The binder covers a largely helical surface of bacterial holo-[acyl-carrier-protein] synthase, where hydrophobic side chains lie among charged ones beside a short, basic loop. The structures and binding effects described here are computed predictions and have not been measured.

Target sequence: MIVGLGIDLAEVPRIRASMERYGERFLARIYTEAERRYCATKRYPEQNLAARFAAKEAAAKALGTGISRGVGWQDLEVQRTPGRPPQMVLHGRARVLADALGVARISLSVTHTDAYATAVVIFEGMAP

The starting design, a nanobody: EVQLVESGGGLVQAGGSLRLSCVASGIEIKDYTMAWYRQPPGNERDWVATIWKKWTFYADSVKGRFTVSRDNAKNTLYLQMNSLEPEDTATYYCWDVGNSIWGQGTLVTVSS

Numbering runs sequentially along each chain and follows no antibody scheme. Initially, the binder's CDR2 lies against the target helices, CDR1 and CDR3 meet the loop at Lys42 and Arg43, and framework residue Asp46 forms a salt bridge with target Arg37. Each variant is made from, and compared with, the best design so far.

The first replacement, T33D in CDR1, is predicted to weaken binding. Binder Thr33 hydrogen-bonds to the backbone of target Arg43, whereas the aspartate variant cannot be placed reliably on the target. A negative charge might seem suited to a basic loop, but the partner here is backbone, which probably prefers a neutral hydroxyl. Threonine stays.

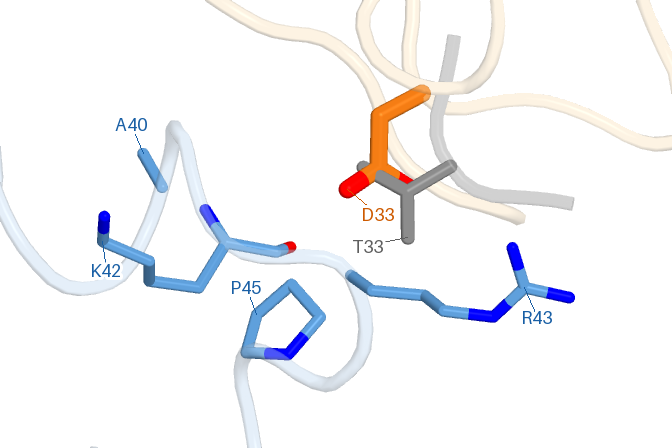
T33D near target Ala40, Lys42, Arg43 and Pro45, with the old side chain in gray, the new one in orange and target residues in blue. Here and below, any dashes link polar atoms that lie close in one sampled model; some don't hold up in repeat predictions, and the text doesn't count them.

With A59W in CDR2, predicted binding is essentially unchanged. Alanine grazes target Arg37, and the much larger tryptophan only brushes Glu33 and Arg37. Binder Gly98 also loses its backbone hydrogen bond to target Arg43. The added bulk seems to find little to rest against, and it is not kept.

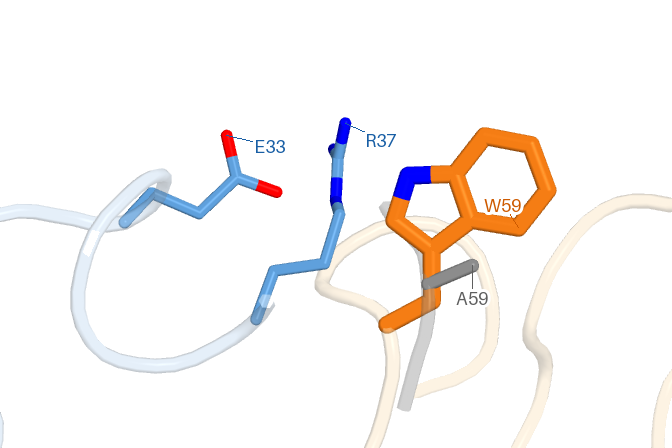
A59W with target Glu33 and Arg37.

Y32H, in CDR1, makes predicted binding stronger and gives a new best design so far. Neither ring touches the target consistently, and the bond from binder Gly98 to target Arg43 is again lost. The contacts do not explain the gain.

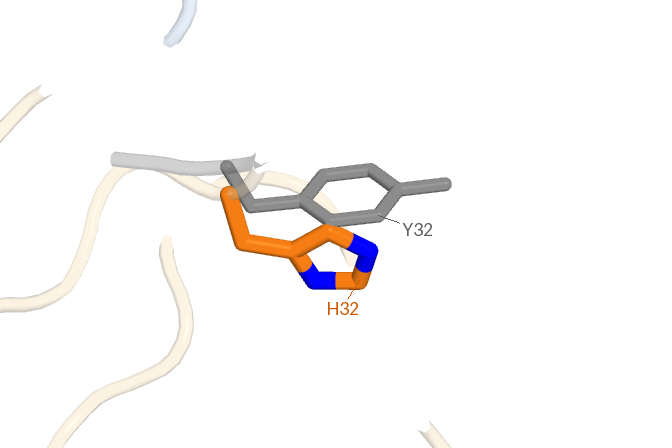
Y32H, with no target residue close enough to be drawn.

W55F in CDR2 is predicted to strengthen binding and is carried forward. Both side chains lie against target Arg16, Met19 and Glu20, while binder Thr33 loses contact with target Pro45. Since the partners of position 55 are the same, the smaller ring may simply fit better against the methionine and the hydrocarbon portions of the charged residues.

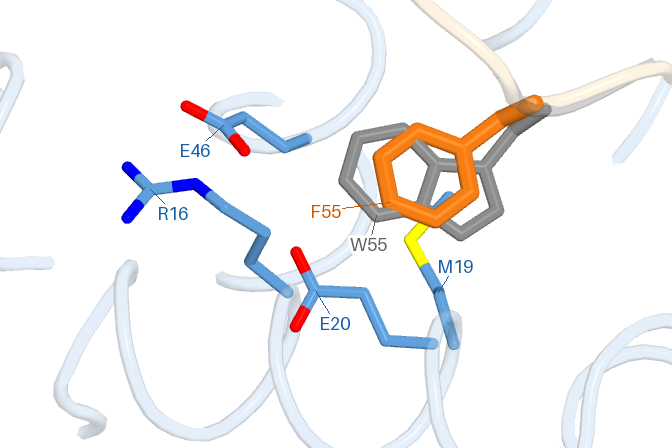
W55F beside target Arg16, Met19, Glu20 and Glu46.

Predicted binding is far weaker with F57K, also in CDR2. Binder Phe57 sits against a hydrophobic patch formed by target Met19, Leu27, Ala40, Pro45 and Leu49, and with lysine the modelled arrangement becomes uncertain. Burying a charge among these residues is probably costly, and the variant is dropped.

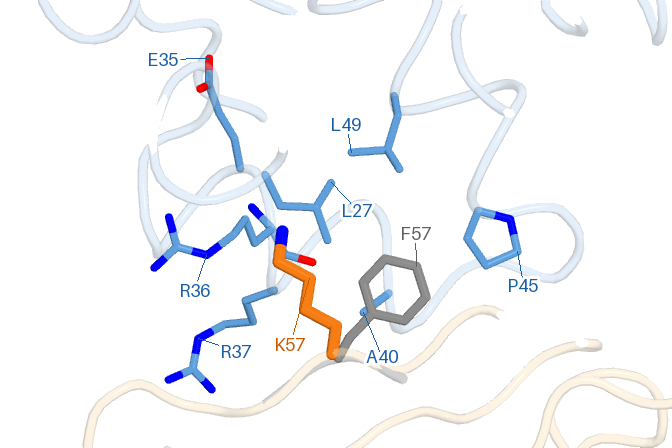
F57K laid onto the earlier design's pose, with target residues including Leu27, Ala40, Pro45 and Leu49.

T33R is predicted to weaken binding greatly and is discarded. In place of threonine's hydrogen bond to the target Arg43 backbone, there is no dependable complex to inspect. Both charges have now fared poorly here, suggesting a need for a neutral residue, and arginine's length may add crowding.

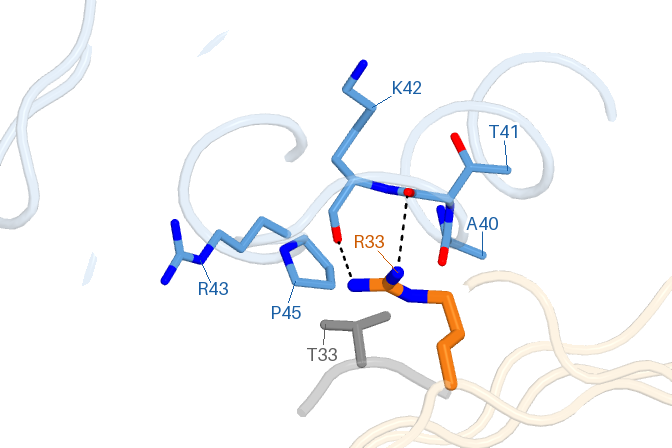
T33R beside target Ala40 to Arg43 and Pro45.

In CDR3, G98A leaves predicted binding about the same. Alanine, like glycine, only skims target Arg43, although neighbouring Val97 gains contact with target Thr41. A methyl group apparently adds too little to matter, so glycine is retained.

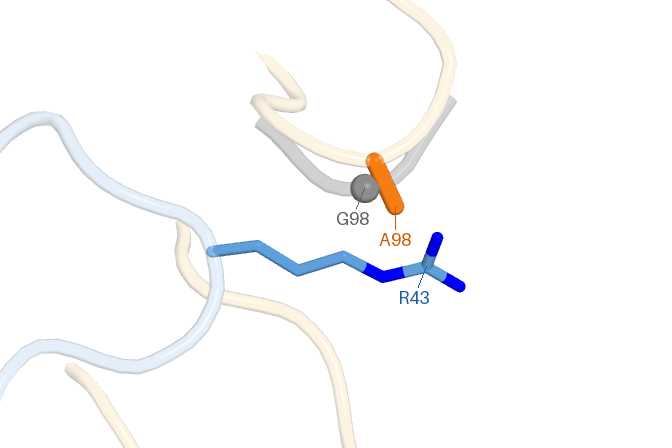
G98A with target Arg43.

The CDR2 replacement T50F makes predicted binding much weaker and is set aside. Binder Thr50 both touches target Ala40 and hydrogen-bonds to its backbone, while the phenylalanine variant has no convincing placement. The ring lacks a hydroxyl and is probably too large for so close an approach.

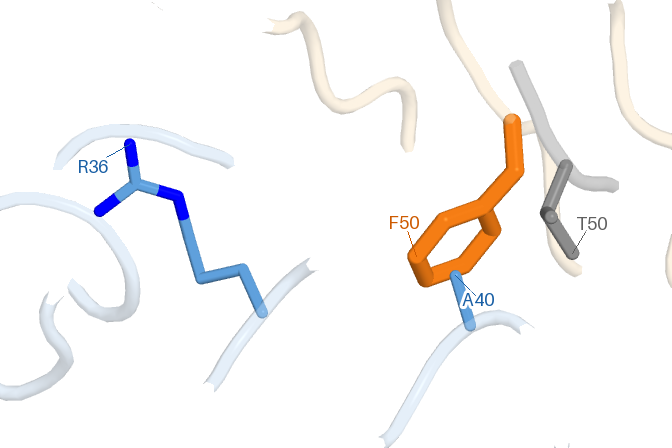
T50F with target Arg36 and Ala40.

Together, F55P and F57H are predicted to weaken binding sharply, and neither is kept. The binder's phenylalanines had covered target Arg16, Met19 and Glu20 and the patch around Leu27, and without them the binder's position is unresolved. Proline may distort CDR2, and histidine may be too polar for the patch, but their effects cannot be separated.

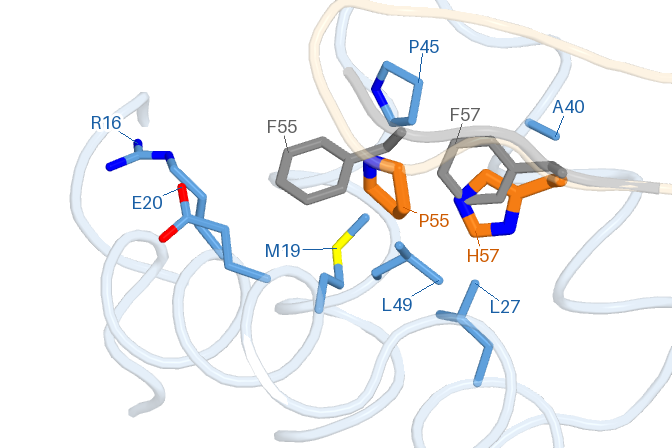
F55P and F57H laid onto the earlier design's pose, with target residues including Met19, Glu20, Leu27 and Leu49.

A59R has little effect on predicted binding and is not adopted. Alanine lightly touches target Glu33, whereas arginine brings a positive charge close to target Arg37. Binder Thr33 gains contacts with Arg43 and Pro45, and binder Asp60 loses a backbone hydrogen bond to Glu33. Tolerating both tryptophan and arginine suggests that position 59 is peripheral.

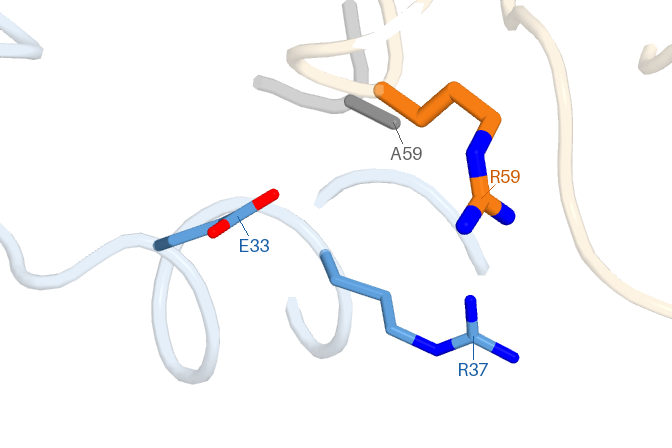
A59R with target Glu33 and Arg37.

Predicted binding is stronger with G98N, which becomes the best design so far. Asparagine rests against target Arg43, which glycine hardly reached, and binder Val97 gains contact with Thr41. Alanine produced that same Val97 contact without benefit, so the fuller contact with Arg43 is the likelier explanation.

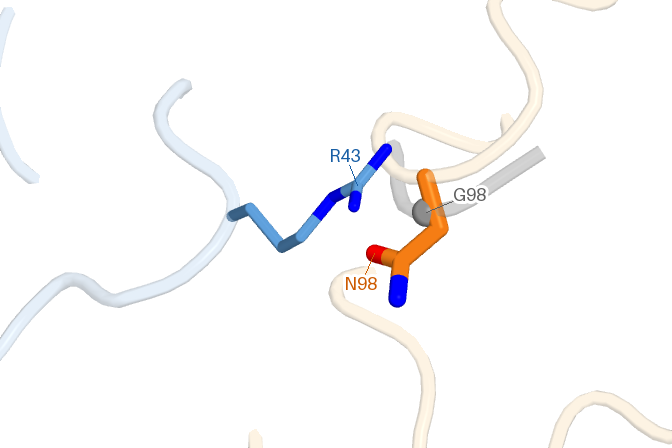
G98N with target Arg43.

With F55I, predicted binding is weaker, and phenylalanine stays. Isoleucine keeps target Met19 and Glu20 but loses Arg16. Binder Lys54 also loses its contact and salt bridge with Glu20, and binder Trp47 parts from Thr41. Hydrophobicity alone seems insufficient, since both aromatic residues reach across to Arg16 and the branched one does not.

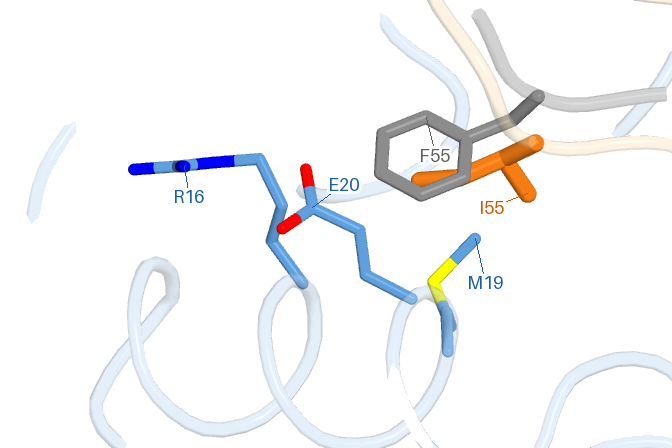
F55I with target Arg16, Met19 and Glu20.

F57M is predicted to strengthen binding and is carried forward. Methionine keeps target Leu27, Ala40 and Leu49, exchanging Met19 and Pro45 for Arg36 and Cys39. Binder Trp52 and Thr33 pick up Met19 and Pro45, respectively. Binder Trp47 shifts from Thr41 to Arg36, and Trp52 no longer leans on Glu46. A flexible side chain that, unlike lysine, is nonpolar may let the surrounding residues settle more closely.

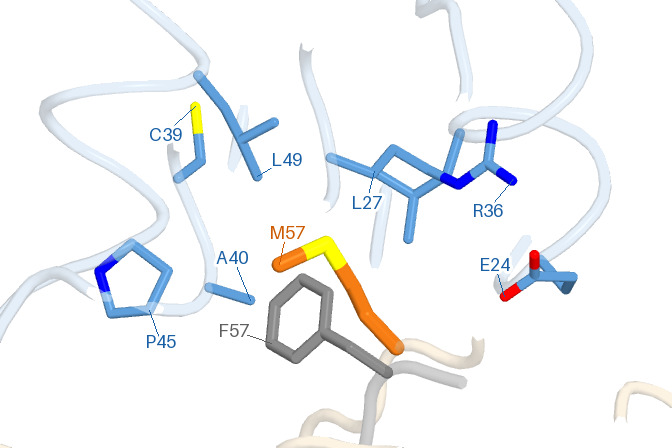
F57M among target residues including Leu27, Arg36, Cys39, Ala40 and Leu49.

For Y58F in CDR2, predicted binding hardly changes, and tyrosine is kept. Either ring makes only glancing contact with target Glu24 and Arg36. Binder Lys63 loses its contact and salt bridge with Glu24, so neither that pairing nor the tyrosine hydroxyl appears essential.

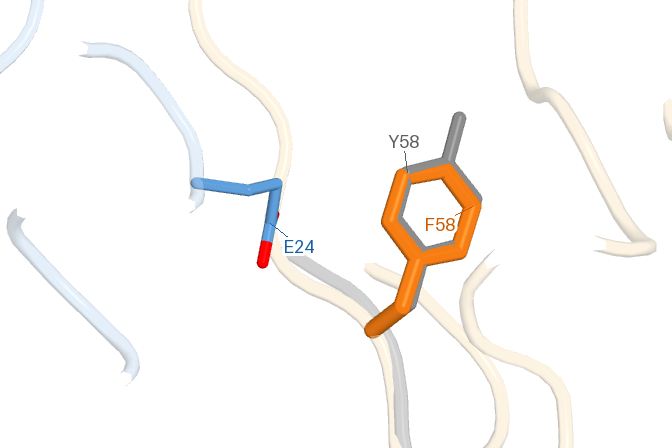
Y58F with target Glu24.

K53L, in CDR2, leaves predicted binding at a similar level and is not retained. Binder Lys53 forms a salt bridge with target Glu46 but also lies near the positive Arg16, while leucine has no persistent partner. Removing an attraction and a repulsion together may roughly cancel out.

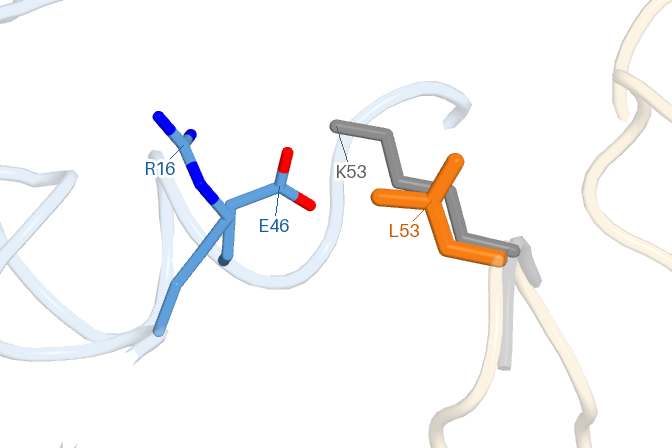
K53L with target Arg16 and Glu46.

W52D in CDR2 is predicted to weaken binding severely, so tryptophan remains. Binder Trp52 covers target Met19, Pro45 and Leu49 and hydrogen-bonds to Glu46, whereas aspartate yields no trustworthy model of the complex. It probably leaves the hydrophobic surface uncovered while placing a negative charge near the glutamate.

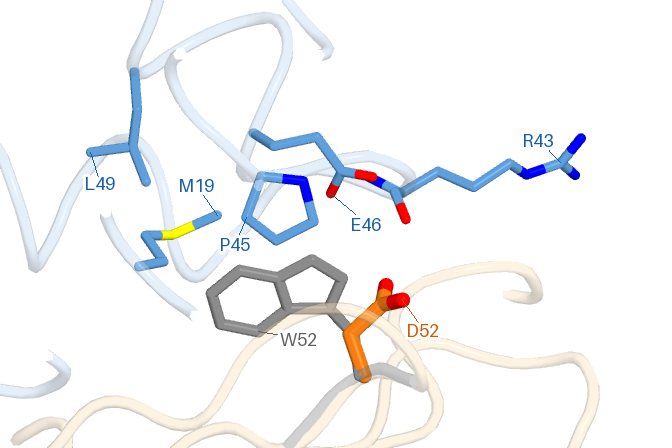
W52D laid onto the earlier design's pose, with target Met19, Arg43, Pro45, Glu46 and Leu49.

Combining K53S and T56V in CDR2 gives stronger predicted binding, and both are carried forward. Serine gives up lysine's salt bridge with target Glu46 and its proximity to Arg16, forming no lasting contact of its own. Threonine grazed target Glu24 and Leu27, and valine grazes only Leu27. These contacts offer no clear explanation, and neither replacement can be credited alone.

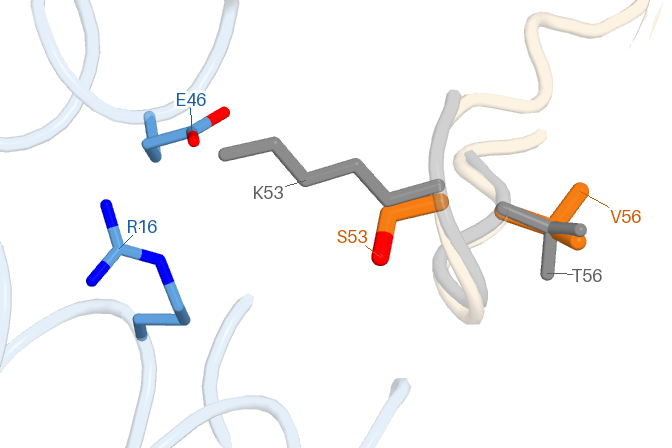
K53S and T56V, with target Arg16 and Glu46.

With T33Q, predicted binding is far weaker, and the variant is dropped. Glutamine still touches target Pro45, but hydrogen-bonds to the backbone of Ala40 and Lys42 instead of Arg43. Binder Thr50 loses its own bond to Ala40, and binder Asp60 its backbone bond to Glu33. Renewed contact between binder Trp52 and Glu46, and relief of a repulsion between binder Lys63 and Arg36, do not compensate. Neutrality is therefore not enough: all three substitutes at position 33 suggest that threonine's compact shape and hydroxyl suit this site.

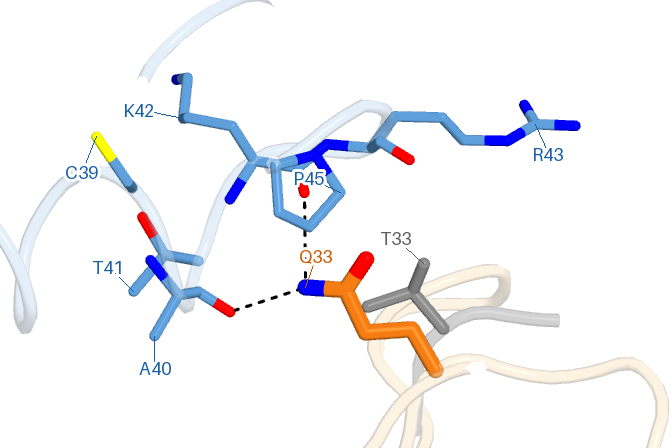
T33Q beside target Cys39 to Arg43 and Pro45.

The best design overall carries Y32H, K53S, W55F, T56V, F57M and G98N. Its predicted binding is far stronger than that of the starting design, and its interface is modelled with confidence.

Final sequence: EVQLVESGGGLVQAGGSLRLSCVASGIEIKDHTMAWYRQPPGNERDWVATIWSKFVMYADSVKGRFTVSRDNAKNTLYLQMNSLEPEDTATYYCWDVNNSIWGQGTLVTVSS

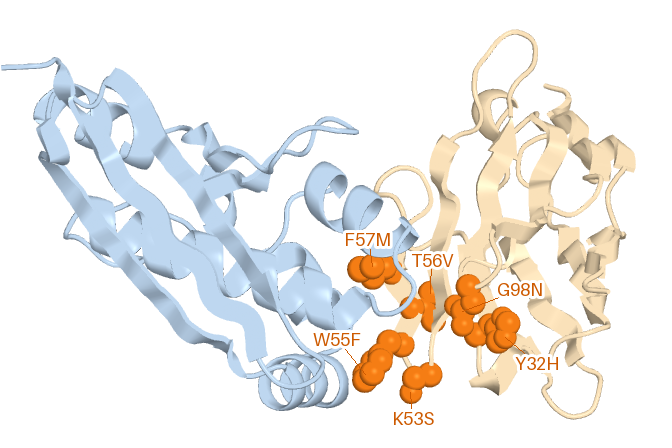
The final complex, with the target in pale blue, the binder in pale orange and side chains that differ from the start as orange spheres.

The predictions favor a binder that covers the target's hydrophobic patch with tryptophan at position 52 and a flexible, nonpolar methionine at 57, with phenylalanine at 55 spanning target Arg16, Met19 and Glu20. They favor small threonines at 33 and 50, hydrogen-bonded to the backbone of target Arg43 and Ala40, and asparagine at 98 against Arg43. Binder Trp47 and the salt bridges from binder Asp46, Lys54 and Asp60 also line the interface, though these residues are never replaced. Histidine at 32 and the Ser53–Val56 pair are favored for unclear reasons, while positions 58 and 59 appear tolerant. The changes to avoid, by these predictions, are charge at 33, 52 or 57, extra bulk at 33 or 50, and loss of the aromatic ring at 55.